Researcher: How does a small binder grip a surface where charged, flexible loops surround a few hydrophobic side chains? That is the problem at this arginine-rich site on a TNase-like domain-containing protein.

The target sequence is: MVVPASNKLIDYAITGAVEPRTEPIEGRFVTCVGAQRINCVVDGDTFWYRAVKYRISDINTPEIGRPACERERALGLEAQVALLDALNGGDLVMERRERRDTDRYGRKLRVVLHDGRSVGDDMIARGIAHRWEGHKQNWCG

The starting minibinder, 77 residues long, is: GGGDGGNETSFSDAEVEAILLNLTPTEHEIFMEYLRQNGNDKYVQAYLSDDGGLETMLRKSPEFIAYFEREKRLRAQ

Computed backbone of the complex, before any changes:
Amino acid sequence: MVVPASNKLIDYAITGAVEPRTEPIEGRFVTCVGAQRINCVVDGDTFWYRAVKYRISDINTPEIGRPACERERALGLEAQVALLDALNGGDLVMERRERRDTDRYGRKLRVVLHDGRSVGDDMIARGIAHRWEGHKQNWCG
Amino acid sequence: GGGDGGNETSFSDAEVEAILLNLTPTEHEIFMEYLRQNGNDKYVQAYLSDDGGLETMLRKSPEFIAYFEREKRLRAQ
Repeated sequence: MVVPASNKLIDYAITGAVEPRTEPIEGRFVTCVGAQRINCVVDGDTFWYRAVKYRISDINTPEIGRPACERERALGLEAQVALLDALNGGDLVMERRERRDTDRYGRKLRVVLHDGRSVGDDMIARGIAHRWEGHKQNWCG
Repeated sequence: GGGDGGNETSFSDAEVEAILLNLTPTEHEIFMEYLRQNGNDKYVQAYLSDDGGLETMLRKSPEFIAYFEREKRLRAQ
């Protein structure tokens, strides 16, 4: 019945008890540097909060680390800054909209909302993110 | 590598899938704590560079697997 703190919380996932999962995002964020990761942004769709890694589940942003072209790299850097600014802007919650709490990489899956509006939607409107449709989309032509 | 019953060093494919599908908050916390404590570990460094992650560590890191199972046992007491 009981996984260590997780056993108690497995009942929540196993029983199918569905509760909107909103959590405030508070504190100051920086760009991630080195191995010490508490509140930091990796790229436009990936960040760490209170030492946990999150993936913004409604979007995909261009790769910074291994971009397929310079345009992808440039847009990825712009998306990174946009997420950093959004996370430092206040009035944020994150919301679970996927059945799974975590993906296979161990990242928590959340949508980030600013004053009830998806930060991801804003980034799509600005051309620095795509709607996540189960796969990465092309930034290079 | 392989392991024995007293010192877990590998999971079968079925065990990895079961862990990933039913990952609990405690199991996730154990994973995050391992990352914080083991910055020199090659799988940890890969994950911080967005390469690999929990699945890879469950399949390929005897050190993580031993830690993961030990922490689960300790926290179940």

Modeller: In the starting model, four binder helices and their loops meet the target's strands and its loop around R104. All structures here are predictions, and the binding outcomes are computed from them rather than measured. Each variant is compared with the template, meaning the best design so far.

Researcher: What does L54W do in binder helix 4?

Modeller: It is expected to hurt binding. Binder L54 rests against target G106 and forms a backbone hydrogen bond with the backbone of target Y105. With tryptophan, the binder cannot be placed reliably. The large ring may not fit so close to the target's main chain.

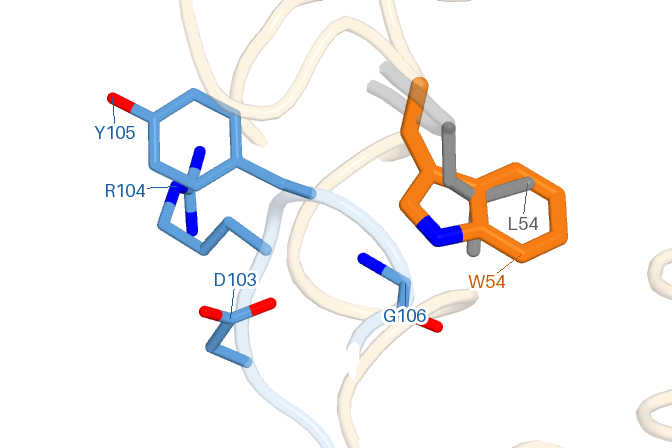
L54W is overlaid on the template's pose near target R104, Y105 and G106, with the old side chain gray, the new one orange and target residues blue. Throughout, dashed lines are the polar contacts of just the one model drawn; only those that persist from model to model count as bonds in the text.

Researcher: And E17A, in helix 1?

Modeller: That is predicted to impair binding. Binder E17 forms a salt bridge with target R104, which alanine cannot make. The variant's binding position is uncertain, but losing that charge pair is a plausible cause.

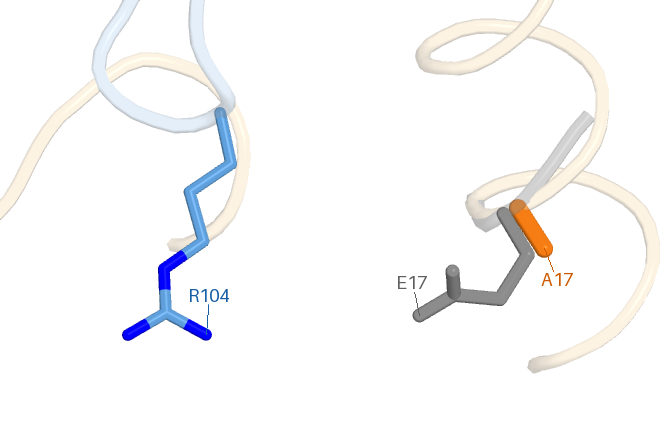
Binder substitution E17A is shown with target R104.

Researcher: What about E55Q, in helix 4?

Modeller: This variant is expected to be a weaker binder. Binder E55 holds target R104 through a salt bridge and a hydrogen bond between backbones. Glutamine has a similar shape but yields no dependable pose, which suggests that the negative charge matters.

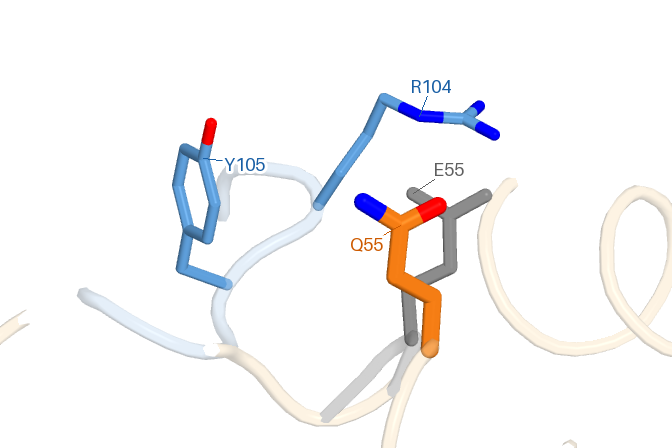
E55Q is overlaid on the template's pose beside target R104 and Y105.

Researcher: How does H28S+R59P fare, in helices 2 and 4?

Modeller: The pair is predicted to be deleterious. Binder H28 lies against target T102 and K108 and hydrogen-bonds to the G106 backbone, while binder R59 sits near the like-charged target R104. The variant has no settled pose. Serine may leave a gap and proline may distort helix 4, outweighing any relief from repulsion.

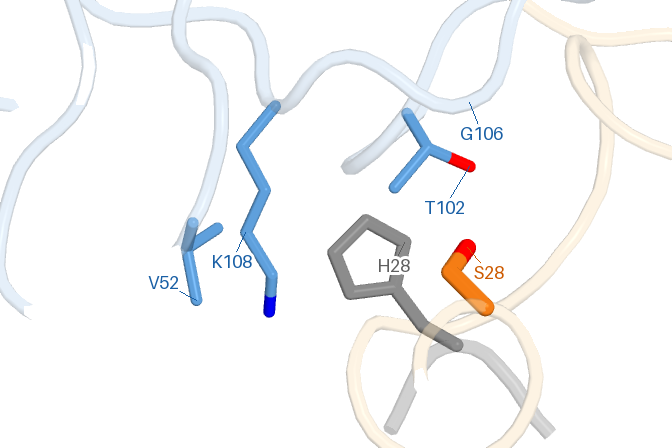
H28S is overlaid on the template's pose among target V52, T102, G106 and K108.

Researcher: And H28E+E55M, in the same helices?

Modeller: Weaker binding is expected, and the docking is uncertain. Methionine cannot keep the salt bridge to target R104, and glutamate replaces the ring that lies against target T102 and K108. Either loss could be responsible.

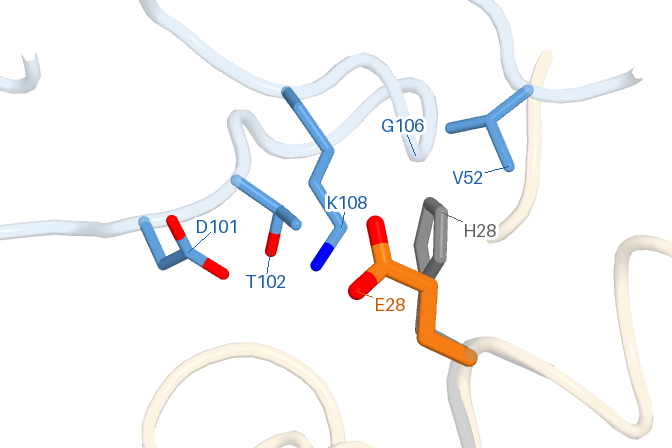
H28E appears on the template's pose near target V52, T102, G106 and K108.

Researcher: What happens with L35W+Y47W, in helices 2 and 3?

Modeller: Together they are expected to hurt. Binder L35 only grazes target W48, but binder Y47 nestles against target W48, K53 and Y105, with its backbone hydrogen-bonded to K53. No reliable complex emerges. The tryptophans may crowd this area, though their effects cannot be separated.

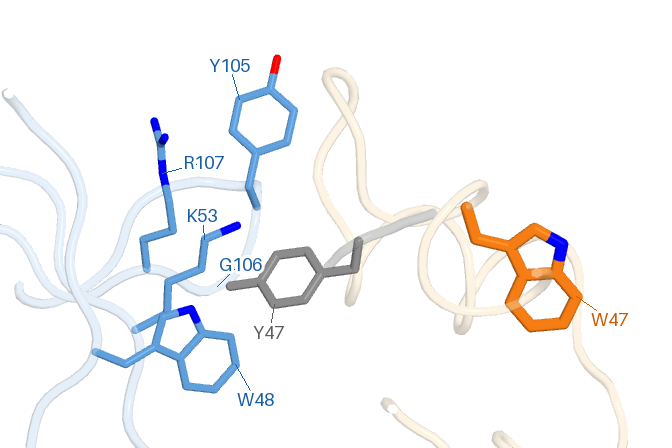
Y47W is overlaid on the template's pose near target W48, K53 and Y105.

Researcher: What about T24V, in the loop after helix 1?

Modeller: It is predicted to impair binding. Binder T24 has no persistent contact with the target, and the variant has no clear pose, so the contacts do not explain this result.

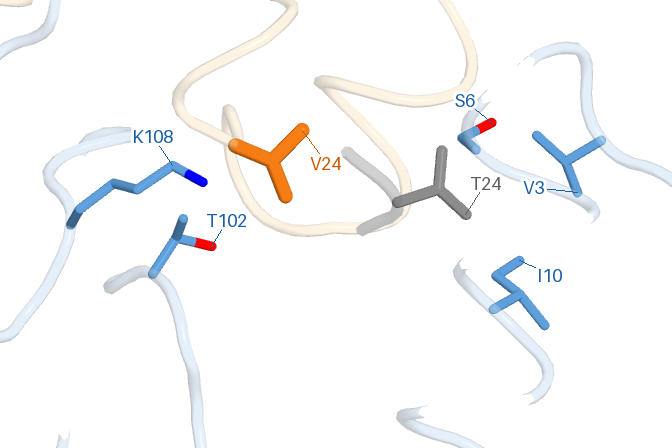
T24V appears on the template's pose with target residues including T102 and K108.

Researcher: And G39P, in the loop between helices 2 and 3?

Modeller: G39P is predicted to improve binding, and it joins the template. Neither glycine nor proline touches the target consistently here, but elsewhere the backbone of binder L20 gains a hydrogen bond to target R100. Proline restricts backbone motion, so it may act indirectly by steadying the binder's shape.

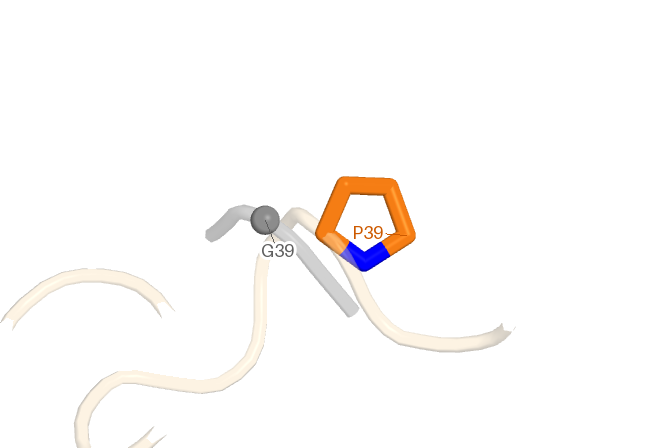
G39P is shown in the binder, with no target residue near enough to draw.

Researcher: What does L20D+L21E do in helix 1?

Modeller: It is expected to hurt badly. Binder L20 leans on target R104 besides bonding to R100, which binder L21 only brushes. The variant cannot be placed with confidence. Acids might seem suited to these arginines, but arginine also has a hydrocarbon stem, which leucine probably covers better than aspartate.

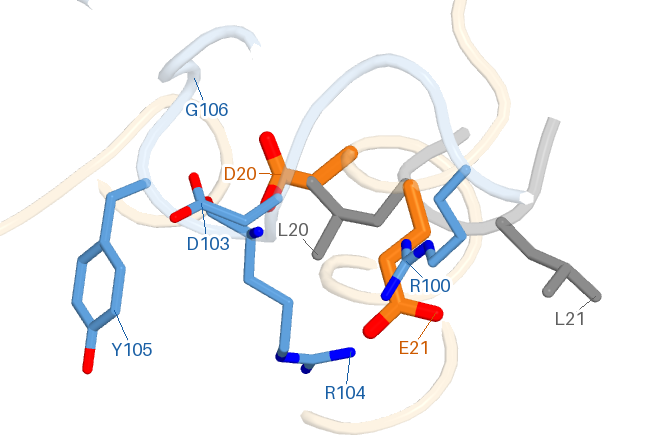
L20D+L21E is overlaid on the template's pose near target R100 and R104.

Researcher: How about L48R, in helix 3?

Modeller: This is expected to be a much weaker binder. Binder L48 fits against target A35, R37 and W48, and its backbone hydrogen-bonds to R37. Arginine gives no trustworthy pose, plausibly because it replaces hydrophobic packing with a positive charge beside another arginine.

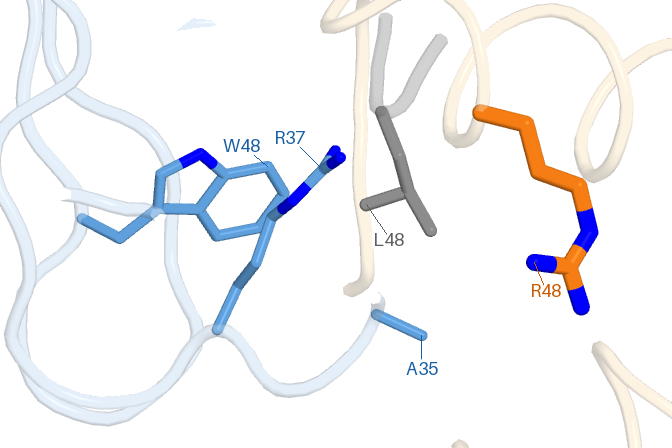
L48R is shown with target A35, R37 and W48.

Researcher: And D50P, in the loop after helix 3?

Modeller: It is predicted to be strongly deleterious. Binder D50 forms a salt bridge with target K53, and without it the docking is unresolved. Proline both removes the charge and constrains the loop, and either could matter.

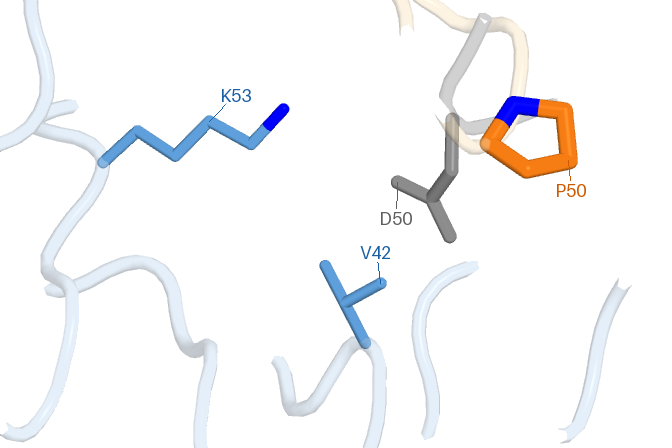
D50P is shown beside target V42 and K53.

Researcher: What comes of L20F+M57L, in helices 1 and 4?

Modeller: Binding is predicted to be greatly impaired, with no dependable pose. Binder M57 makes no lasting target contact, whereas L20 lies against target R104. A rigid phenyl ring may fit poorly there, although M57L could also disturb the binder's own packing.

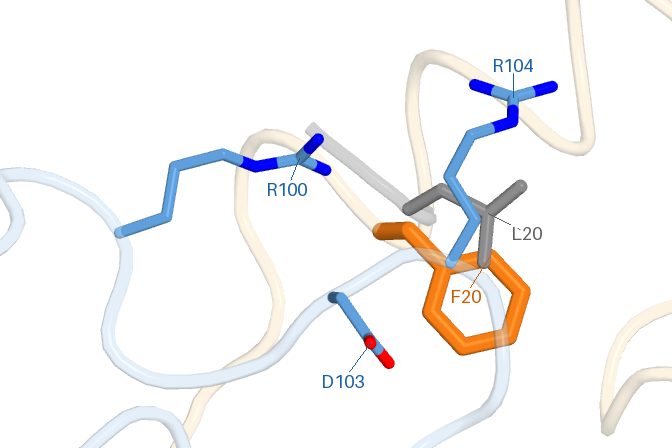
L20F is overlaid on the template's pose near target R100, D103 and R104.

Researcher: And the helix 4 neighbours, L54I+E55G?

Modeller: They are expected to hurt considerably. The backbone hydrogen bonds to target Y105 and R104 disappear along with the R104 salt bridge, leaving only glancing contact. Binder L23 and M32 also lose their packing against target T102 and V52, and binder Y47 loses a hydrogen bond to the target's Y105 backbone. Branched isoleucine and flexible glycine may together unsettle a segment that aligns the wider interface.

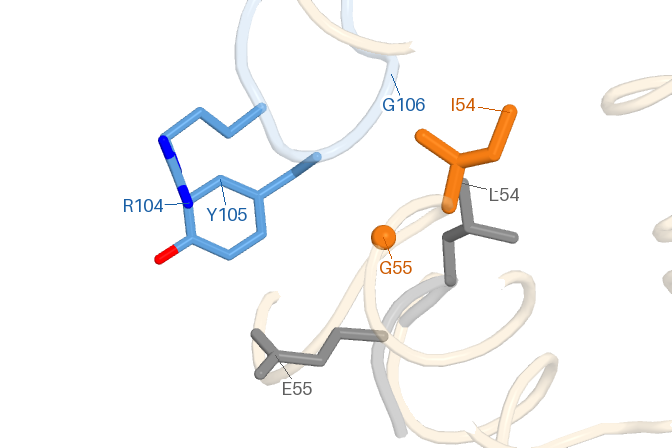
L54I+E55G is shown with target R104, Y105 and G106.

Researcher: What about L21E+E69K, in helices 1 and 5?

Modeller: This variant is expected to be a much stronger binder and becomes the template. The contacts do not show why: binder position 21 skims target R100 before and after, and position 69 has no stable target contact. Glutamate may be attracted to R100, but neither substitution can be credited alone. The result does point to L20D as the likelier problem in L20D+L21E.

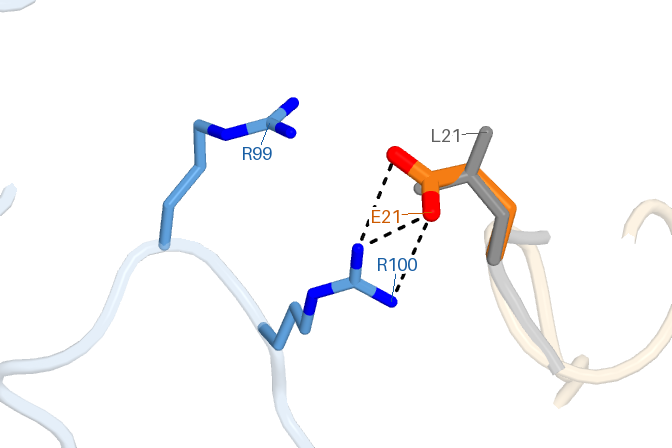
L21E is shown near target R99 and R100.

Researcher: How does D51E+L54F fare, in helix 4 and the loop before it?

Modeller: It is predicted to impair binding severely. Binder E51 gains a salt bridge with target R66, and F54 keeps the backbone bond and packing with target Y105. However, position 54 no longer rests on target G106, and binder Y47 loses its packing against Y105. As with tryptophan, an aromatic ring may be too bulky at 54, though D51E could contribute.

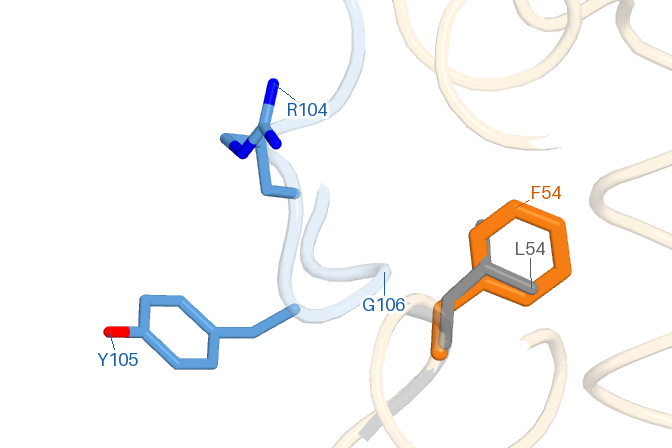
L54F is shown beside target R104, Y105 and G106.

Researcher: And L23Y+L48W, in the loop after helix 1 and in helix 3?

Modeller: A far weaker binder is expected. Locally, the tyrosine still meets target T102, and the new tryptophan retains leucine's contacts with target A35, R37 and W48. Elsewhere, binder H28 loses its hold on target T102 and G106, and binder F31 comes away from G106. The larger rings may prop the interface open.

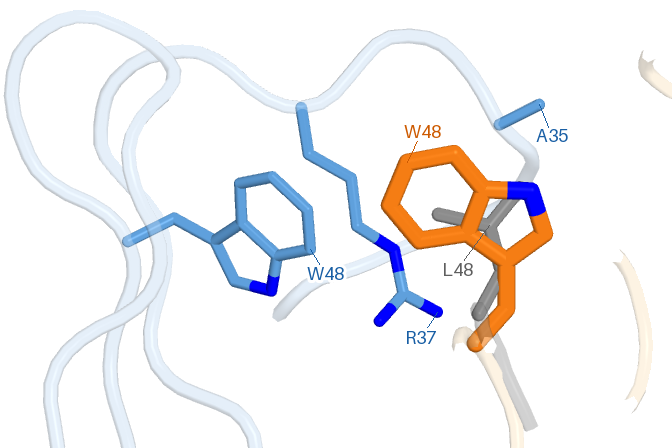
Binder substitution L48W is shown with the target's A35, R37 and W48.

Researcher: What does E55R+R59K do in helix 4?

Modeller: The pair is predicted to be highly deleterious, and its docking is uncertain. R59K keeps a positive charge near target R104, while E55R turns that arginine's salt-bridge partner into another positive charge. Repulsion is a likely cause, consistent with the poorer predictions whenever binder E55 is replaced.

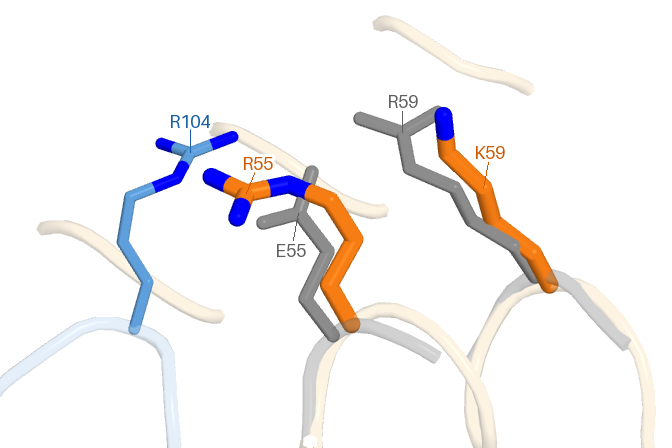
E55R+R59K is overlaid on the template's pose beside target R104.

Researcher: What about L20P+M32I, in helices 1 and 2?

Modeller: It is expected to hurt greatly. Binder P20 still touches target R104, but I32 gives up methionine's packing against target V52 and only grazes A51. The binder shifts, and its Y47 loses its contacts with target Y105. Proline may bend helix 1, and isoleucine may lack methionine's reach.

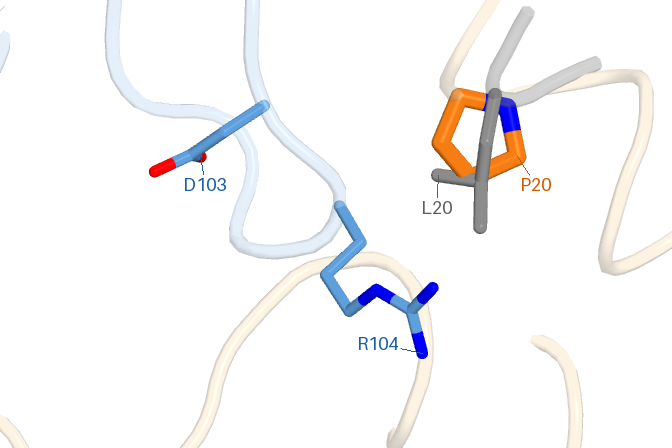
L20P is shown near target D103 and R104, with the template laid onto the variant's pose.

Researcher: And H28F, in helix 2?

Modeller: It is predicted to be beneficial and is carried forward. Phenylalanine gives up histidine's hydrogen bond to target G106, but keeps the packing against T102 and K108 and adds V52. Binder Y47 moves its packing and hydrogen bond from target Y105 to G106, binder D50 meets target V42, and binder L48 stops packing against target R37. A nonpolar ring seems to suit this spot, which would also fit the poorer variants containing serine or glutamate here.

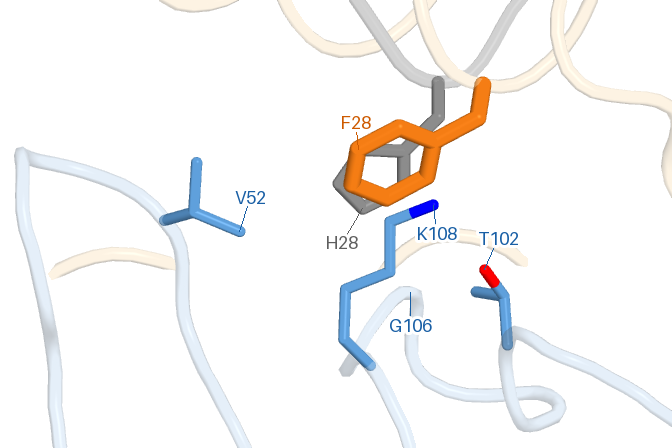
H28F is shown among target V52, T102, G106 and K108.

Researcher: Which design comes out best overall?

Modeller: The one carrying L21E+H28F+G39P+E69K. It is expected to be a much stronger binder than the start, and its interface is modelled with confidence.

Its sequence is: GGGDGGNETSFSDAEVEAILENLTPTEFEIFMEYLRQNPNDKYVQAYLSDDGGLETMLRKSPEFIAYFKREKRLRAQ

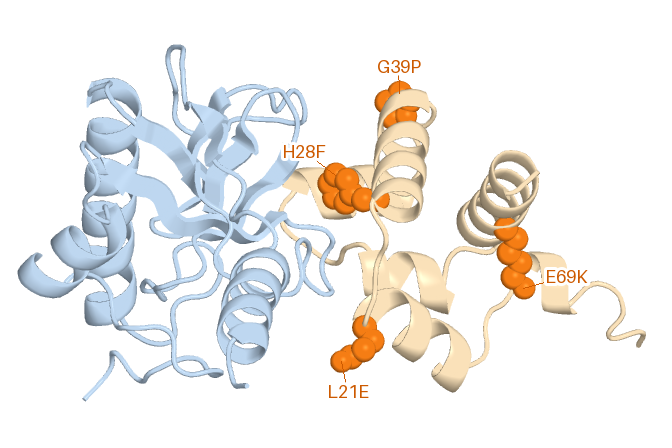
The whole final complex is shown with the target pale blue, the binder pale orange and side chains that differ from the start as orange spheres.

Researcher: So what does this target want from a binder?

Modeller: The predictions favor acids facing its basic residues, especially binder E17 and E55 at target R104, and binder D50 at target K53. In the final model, binder D50 also pairs with target R37, E21 with target R100, and D51 with target R66.

They also favor closely fitted hydrophobic groups: leucines at binder positions 20, 48 and 54, against target R104, W48 and G106 respectively, and phenylalanine at 28 reaching target V52. Binder L23, F31, M32 and Y47 complete the packing, while the backbone at 54 and 55 bonds to the target's loop. Away from the interface, they favor proline at 39 and threonine over valine at 24.

They argue against removing the acids at 17, 50 and 55, or placing a positive charge at 48 or 55. Bulky rings in place of interface leucines and prolines within the contacting helices also look unfavorable, although much of that evidence comes from paired substitutions.